Q: A glutamate, set between a proline and a phenylalanine in a loop of the target, draws in both chains of this antibody Fv. The target is a Rap1a immunity protein domain-containing protein from Thalassospira sp., or possibly one domain of it.

The target sequence is: MKRLLCTILLSLVVLPSANADTGNDLLSMCSDSRDEAQLYCVTYINGIVDGLSIVPNKTFCAPTGVDWRQVRDISIEYINGLPEFRHVLAAILVNSAMTEAFPCQN

The starting antibody is: VH: EVQLQQSGAELVRPGALVKLSCKASGFTFIAHSMHWVKQRPEQGLEWIGRIHTLLGMAIYDPKFQGKASITADTSSNTAYLQLSSLTSEDTAVYYCARAFFLSKRRIMDYWGQGTSVTVSS VL: DIQMTQSPASLSVSVGETVTITCRASENIDNYLAWYQQKQGKSPQLLVYAASNLADGVPSRFSGSGSGTQYSLKINSLQSEDFGNYYCQHDNYGSPFTFGGGTKLEIK

In silico complex, binder last:
């Protein structure tokens, strides 16, 4: 009596790598005109800015009253203006944008 | 005050390598790009390239690909220009200049004093 | 690459005259143009950016104008300190910056 070996073919689903978004990815995400997509775009950018604002070696110092729309607009204008660097991580480009717009005084 | 202080004059032999420095003060170094410009004797200005000081990434004129290497050290607020395989065509004054990254503000608004490089046998 | 043609190559003029220097681009550059002055033995200095905006501290006798492919720098009532070399420059996204060939302004 031959035992039927049920060979489970585990299909290797090659999931795309979970990569941090690039400048290109951020611009694509923010290009959708729907209000939900724009809110998602802003939340992503503000998450980056909030995280960078609490590090000991922060490079930007935003004045009181700068709001999330202003942060979004500064970031998107910067990344649009530097097509040669759009492959760089979005967090790095957002940090550079905020640093140019609001450099810390020493 | 904004200052860009460049390293001193160089007299070097053909085939050698030289590294020029440009030390910045009076502004936030990582908020600006740093450019290098060549001027041969009695000639006009030639743009060599620029570096994004925070990213450490440089862009070059194709003429200087393989000739020039631009780097920046954010701990010392210093940009560098390295020139390799020197020939008499490399005899020039080399300027550093700062600019912003944003469009229409990527103009070179402050320039260093220049560094003279002379290549002779 | 965008070619920048600057003319004239030299001018011999007297103090008090009005001078115009031109710069022509090989294609539309959308006012992405700057003018620099270089006095004898000195570093270049910014005069005009975005075709028509004077840099801080530049005397009002200097003015920039133009659009598309043709741009001009005008110096009214030339002063003795204005003699030297003048360069136009196109800046561009991700591309090489391009200088004009220069204009030498000499005393007559």

How do they meet?

A: Every structure and every shift in binding here comes from computation, not measurement. H: and L: mark the heavy and light chains, each numbered sequentially, and unprefixed residues are the target's.

That glutamate, Glu84, forms salt bridges with H:Arg50 and H:Arg106 and a hydrogen bond with the backbone of L:Gly94. CDR-H2 covers hydrophobic Phe85, Val88 and Ile92, CDR-H3 lies against Tyr78 and Glu100, and CDR-H1 reaches Thr59, Thr99 and Pro103.

Q: What happens with H:T28F and H:L55V?

A: Predicted binding is reduced. In the starting design, H:Thr28 rests on Pro103 and H:Leu55 on Phe85, Val88 and Ile92. The mutant has no reliable pose, so extra bulk at one position and shorter reach at the other are only possible causes.

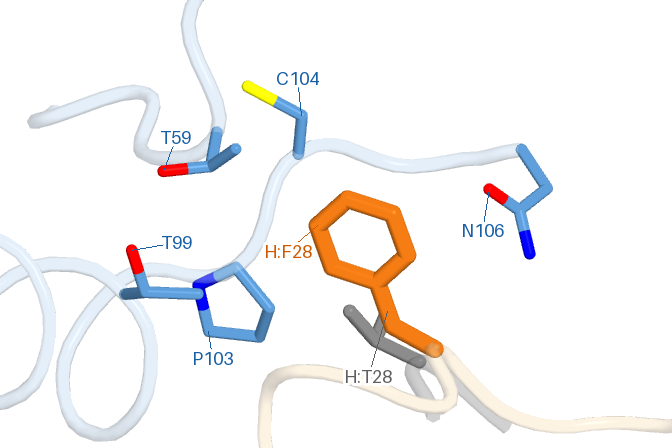
H:T28F near Thr99 and Pro103, with the old side chain gray, the new one orange and target residues blue. Throughout, dashed lines are the polar contacts of just the one model drawn; the text goes by what most predictions agree on, which may be fewer bonds.

Q: And H:I30L with H:H52W?

A: This pair also reduces predicted binding. H:Ile30 normally touches Thr59 and Thr99, while H:His52 hydrogen-bonds to Tyr78 and leans on Phe85. Tryptophan may be too large for that spot, but the mutant cannot be placed with confidence.

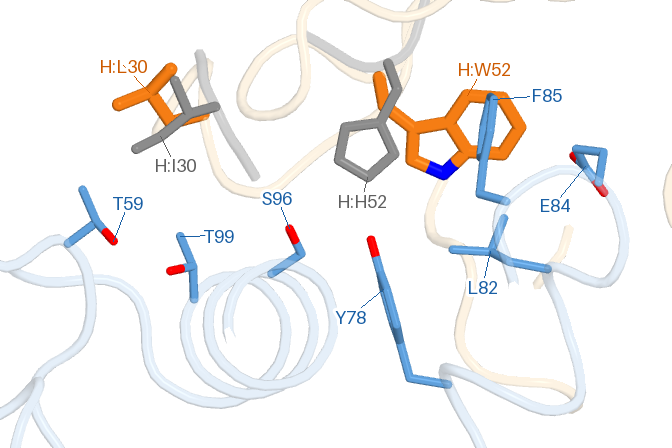
H:H52W and H:I30L with Thr59, Tyr78, Phe85 and Thr99.

Q: What about H:L55I, H:K104R and L:G94I?

A: Predicted binding is improved, and this mutant becomes the current lead. L:Ile94 lies against Pro83 and Glu84, giving hydrophobic contact where glycine has no side chain, and L:Ser95 takes over the backbone hydrogen bond to Glu84. H:Ile55 keeps Val88 and Ile92 but leaves Phe85. Neither lysine nor arginine at H:104 holds a steady contact.

Nearby, H:Met57 picks up His87, and H:Leu102 trades its packing on Glu100 for Glu77. The new light-chain packing is a plausible cause, though the three mutations share the credit.

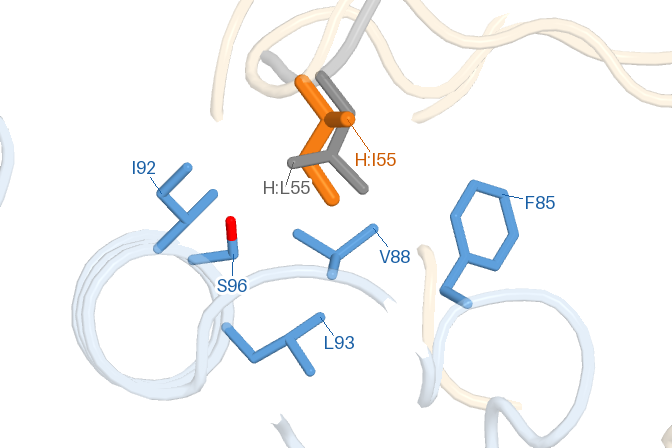
H:L55I beside Phe85, Val88 and Ile92.

Q: How does H:F100L do on that background?

A: It leaves predicted binding essentially unchanged, so the current lead stays. Leucine sits against Glu100 as phenylalanine does, suggesting that this contact does not require an aromatic ring.

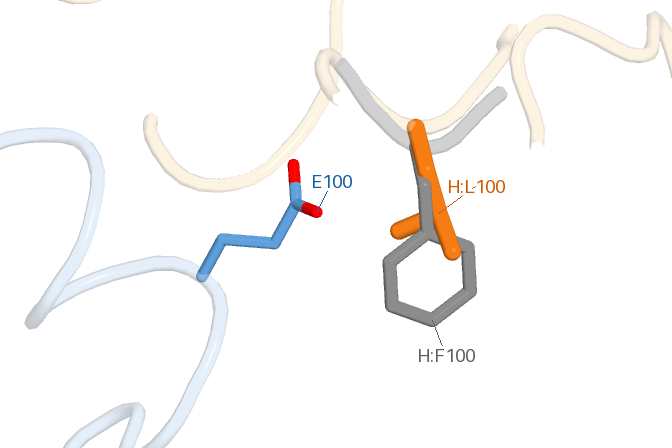
H:F100L next to Glu100.

Q: Suppose H:H52E comes with H:I55L?

A: Predicted binding is sharply reduced, and no dependable pose emerges. H:I55L merely restores the starting leucine beside Val88 and Ile92, so suspicion falls on H:H52E. It replaces the ring that meets Tyr78 and Phe85 with a negative charge, which may be unwelcome on this partly hydrophobic, already acidic surface.

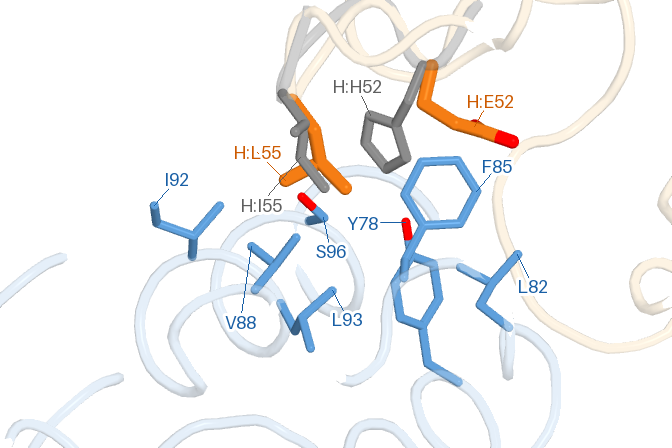
H:I55L and H:H52E laid onto the earlier design's pose, near Tyr78, Phe85, Val88 and Ile92.

Q: What do H:I55Q and H:F101R give?

A: They give a large reduction in predicted binding. In the current lead, H:Ile55 covers Val88 and Ile92, while H:Phe101 packs against Tyr78 and Glu100 and hydrogen-bonds to Glu100 through its backbone. Making both positions polar probably sacrifices hydrophobic packing, though the mutant's pose is too uncertain to show it.

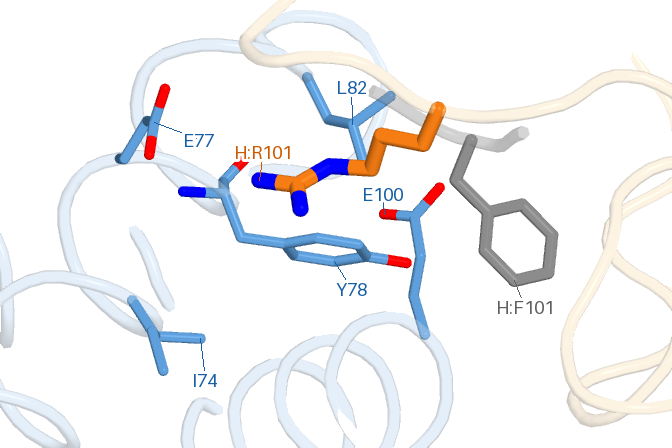
H:F101R laid onto the earlier design's pose, among Glu77, Tyr78, Leu82 and Glu100.

Q: And if H:F101R is paired with H:L102V?

A: Predicted binding is about the same, and the mutant is not kept. H:Arg101 forms salt bridges with Glu77 and Glu100 and lies along Tyr78 and Leu82, while H:Arg104 reaches Asn80 and Gly81. However, H:Val102 has no steady contact, whereas leucine touches Glu77, Tyr78 and Gly81 and makes a backbone hydrogen bond to Glu100. Packing on His87, Ile92 and Glu100 also slips, so gains and losses seem to cancel.

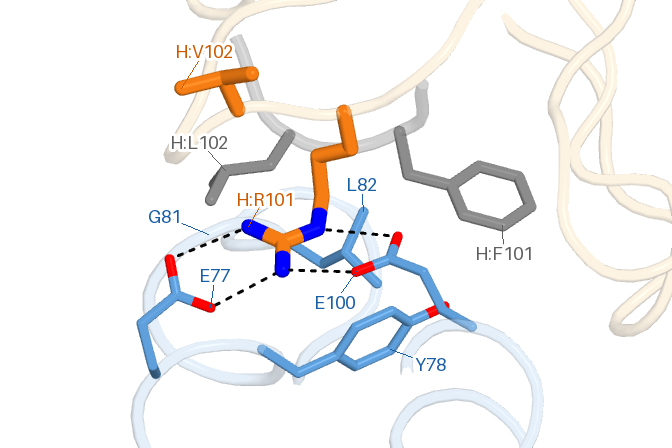
H:F101R and H:L102V near Glu77, Tyr78 and Glu100, with the old binder laid onto the new pose.

Q: How about H:I59F, H:L102I and L:I94T?

A: Together they reduce predicted binding. H:Ile59 packs against Glu84 and Phe85, and L:Ile94 against Pro83 and Glu84, but neither replacement holds onto the target. The backbone bond from L:Ser95 to Glu84 goes too. H:Ile102 stays engaged, exchanging Glu77 for Leu82, so the loosening around Glu84 looks the likelier cause.

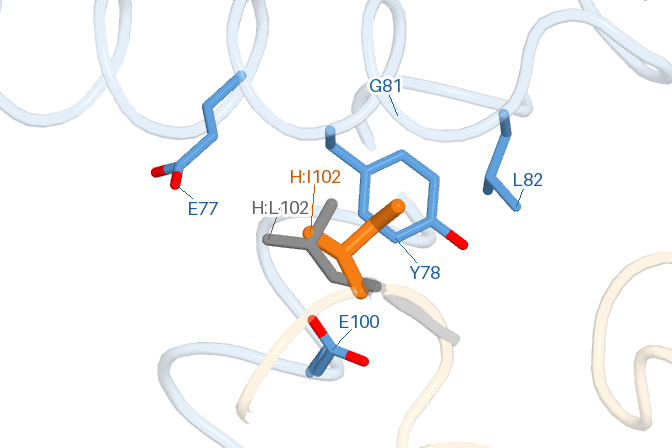
H:L102I with Glu77, Tyr78, Gly81 and Leu82.

Q: What does H:M57R do alone?

A: Predicted binding is greatly reduced. Methionine lays a flexible, nonpolar chain against Phe85 and His87, whereas the arginine mutant has no trustworthy pose. This spot apparently suits hydrophobic packing better than a positive charge, even with Glu84 close by.

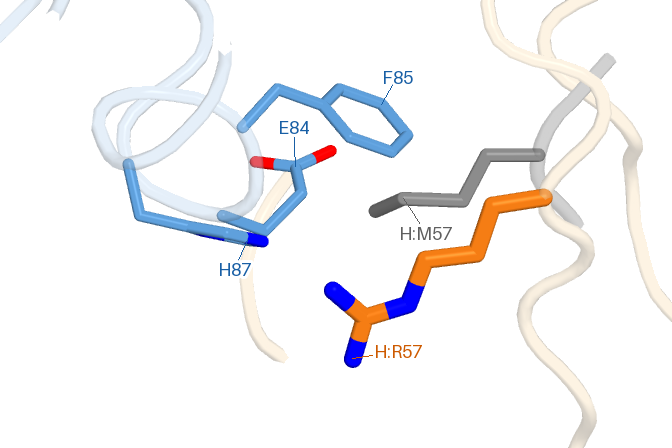
H:M57R beside Glu84, Phe85 and His87.

Q: And L:S95Q in the light chain?

A: Predicted binding is reduced. Serine hydrogen-bonds to Glu84 through both backbone and side chain, and glutamine keeps only the side-chain bond. L:Ile94 also loses Pro83 and Glu84, and H:Ile55 loses Ile92, despite a new salt bridge between H:Arg104 and Glu77. A short side chain may let CDR-L3 sit closer.

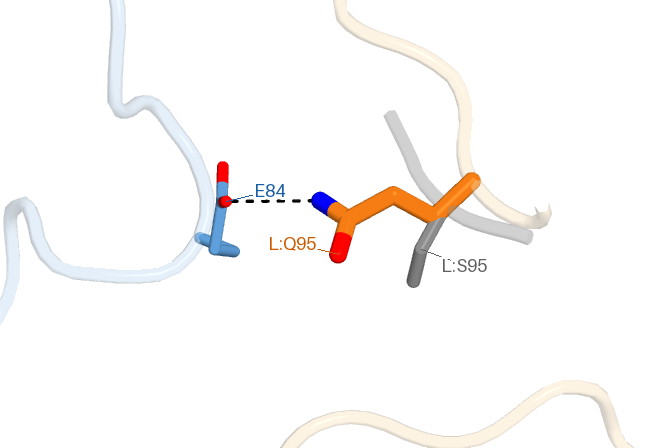
L:S95Q next to Glu84.

Q: Does L:I94L make a difference?

A: It reduces predicted binding by a wide margin. Leucine fails to keep isoleucine's contact with Pro83 and Glu84, and L:Ser95 loses its backbone bond. H:Ile59 also leaves Phe85, and a salt bridge from H:Arg106 to Glu84 does not compensate. Since the two residues are isomers, shape seems to matter here beyond hydrophobicity.

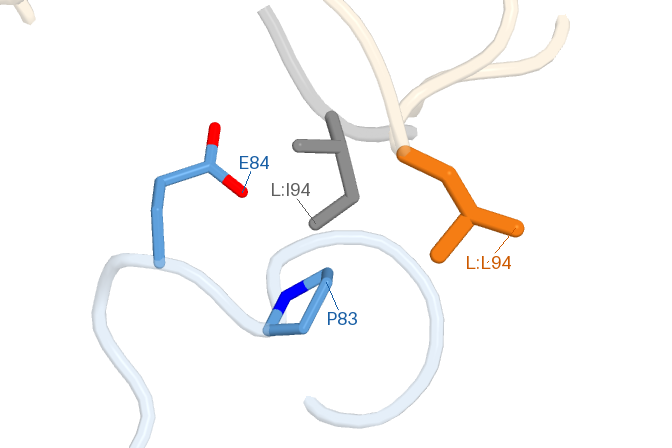
L:I94L with Pro83 and Glu84.

Q: What about H:L102V by itself?

A: Predicted binding is improved, making this the current lead. Valine keeps Tyr78, Gly81 and the backbone bond to Glu100, and touches Leu82 in place of Glu77. The smaller side chain may fit more comfortably, although the contacts alone do not explain the gain. In hindsight, H:F101R appears to cancel this benefit when the two are paired.

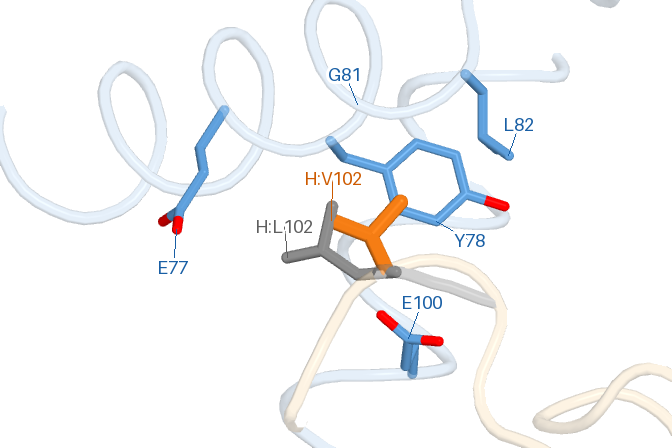
H:L102V among Glu77, Tyr78, Gly81 and Leu82.

Q: What if that design takes H:T28I, H:F100L and H:F101R?

A: Predicted binding is heavily reduced. H:Ile28 still touches Pro103, and H:Arg101 again bridges Glu77 and Glu100, but H:Leu100 loses Glu100. CDR-H2 also gives up a hydrogen bond from H:His52 to Ser96 and packing on His87 and Ile92. Leucine at H:100 is tolerated alone in the earlier design, so removing both neighboring rings may be the problem, though H:T28I could contribute.

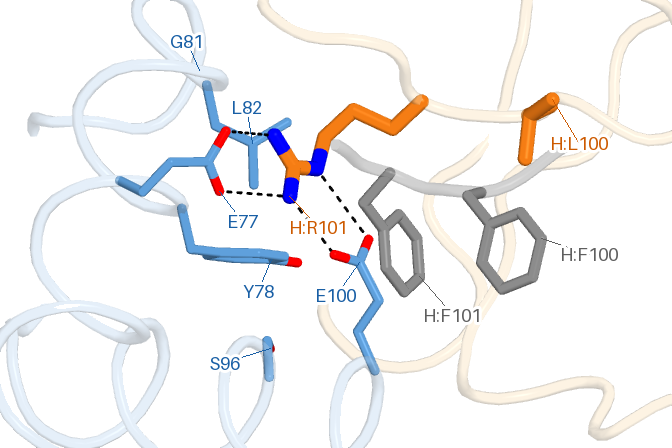
H:F101R and H:F100L near Glu77, Tyr78 and Glu100.

Q: How do H:T28Y, H:A31N and L:Y93W fare?

A: The reduction in predicted binding is large. The original residues meet Pro103 (H:Thr28), Thr99 (H:Ala31), and Gly81 and Pro83 (L:Tyr93). Every replacement is bigger, so crowding is conceivable, but with no credible pose the cause stays open.

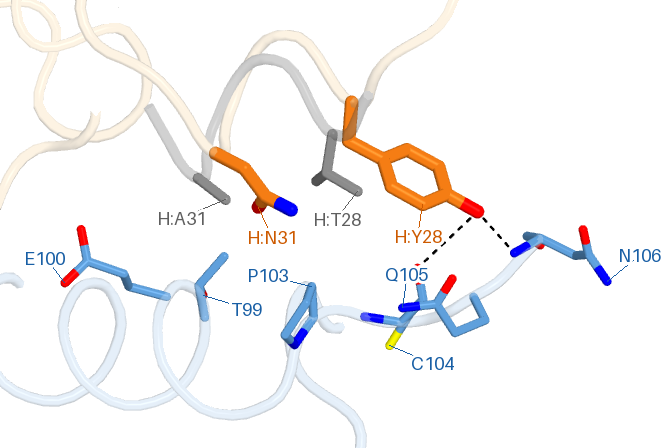
H:T28Y and H:A31N beside Thr99, Glu100 and Pro103.

Q: And H:L54A, H:F101L and L:S95E?

A: Predicted binding is again strongly reduced, and the placement is uncertain. The mutations trim the leucine that touches Ser96, remove the ring against Tyr78, and put an acid where serine bonds to Glu84. Lost packing and charge repulsion could both contribute.

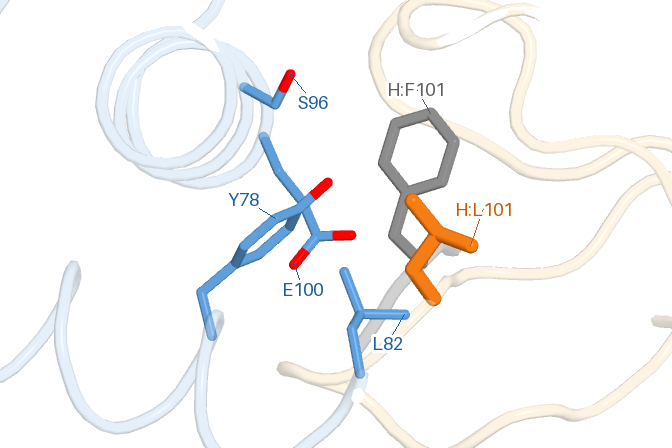
H:F101L with Tyr78, Leu82 and Glu100.

Q: What comes of L:I94Y with L:S95N?

A: Predicted binding is reduced. Tyrosine keeps Pro83 but loses Glu84, and asparagine retains none of serine's hydrogen bonds. H:Arg106 gains a salt bridge to Glu84, while CDR-H2 loses His87 and Ile92. The isoleucine–serine pair seems to fit this loop more closely.

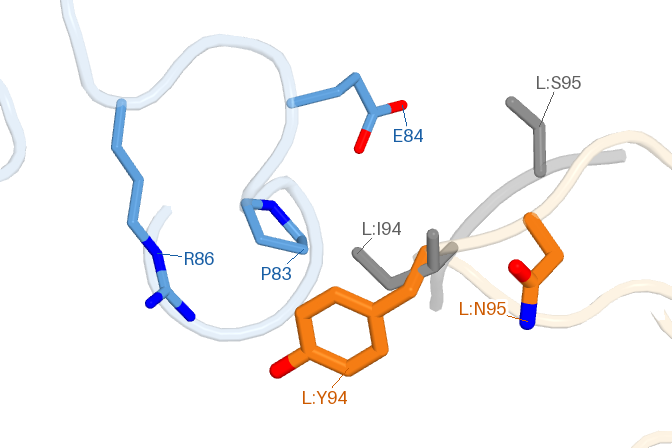
L:I94Y and L:S95N near Pro83, Glu84 and Arg86.

Q: How about H:I30N, H:A31S and H:H52E?

A: These reduce predicted binding severely and leave no convincing pose. The nonpolar side chains facing Thr59 and Thr99 become polar, and the histidine that bonds to Tyr78 and Ser96 becomes an acid. Both mutants carrying H:H52E fare poorly, although neither isolates it.

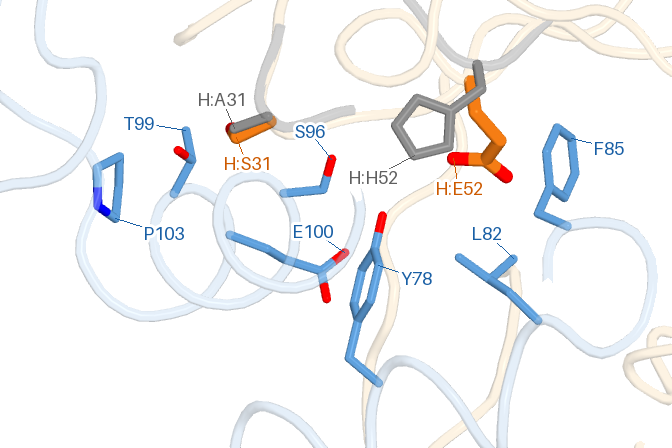
H:H52E and H:A31S with Tyr78, Phe85, Ser96 and Thr99.

Q: And H:F100W with H:F101Y?

A: Predicted binding is improved, and the mutant becomes the current lead. H:Trp100 stays against Glu100. H:Tyr101 preserves phenylalanine's packing on Tyr78 and Glu100 and its backbone bond, and adds Leu82. Meanwhile H:Val102 leaves Leu82, and H:His52 loses Ser96. Larger rings with polar groups may suit this mixed aromatic and acidic surface, but neither mutation can be credited separately.

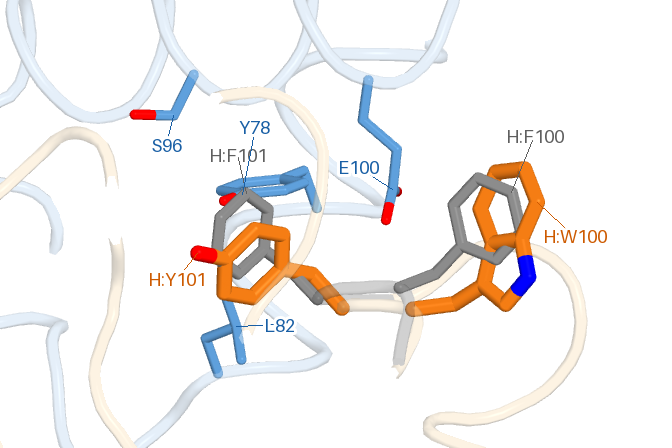
H:F101Y and H:F100W beside Tyr78, Leu82 and Glu100.

Q: Which design comes out best overall?

A: That one, with predicted binding greatly improved over the start and a confidently modelled interface. It carries H:L55I, H:F100W, H:F101Y, H:L102V, H:K104R and L:G94I.

Its sequence is: VH: EVQLQQSGAELVRPGALVKLSCKASGFTFIAHSMHWVKQRPEQGLEWIGRIHTLIGMAIYDPKFQGKASITADTSSNTAYLQLSSLTSEDTAVYYCARAWYVSRRRIMDYWGQGTSVTVSS VL: DIQMTQSPASLSVSVGETVTITCRASENIDNYLAWYQQKQGKSPQLLVYAASNLADGVPSRFSGSGSGTQYSLKINSLQSEDFGNYYCQHDNYISPFTFGGGTKLEIK

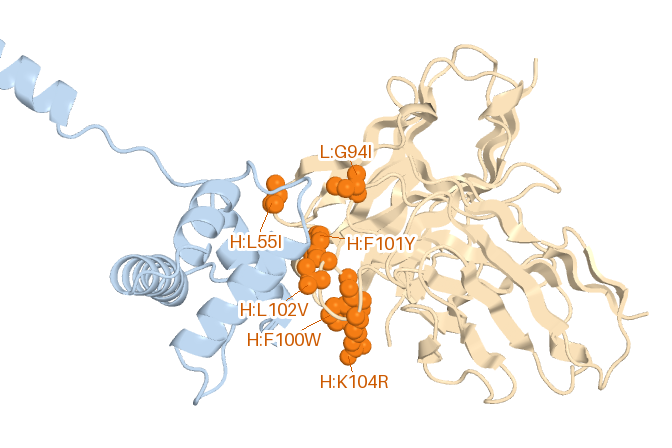
The whole final complex, with the target pale blue, the binder pale orange and side chains that differ from the start as orange spheres.

Q: So what does this target want from a binder?

A: The predictions favor a close fit around Pro83 and Glu84, with isoleucine at L:94, a small hydrogen-bonding serine at L:95, and H:Arg50 supplying a salt bridge. Over Phe85, His87, Val88 and Ile92, they favor nonpolar side chains at H:55, H:57 and H:59, with H:His52 bonding to Tyr78.

Against Tyr78 and Glu100, they favor aromatic rings at H:100 and H:101, followed by a compact valine at H:102. Backbone hydrogen bonds from H:101 to H:103 hold Glu100 in the final model.

They disfavor arginine at H:57, leucine at L:94 and glutamine at L:95. On evidence from combined mutations only, they also discourage acids at H:52 or L:95 and large rings at H:28. Although the site is acidic, added salt bridges bring no predicted gain in these mutants when existing packing is lost along the way.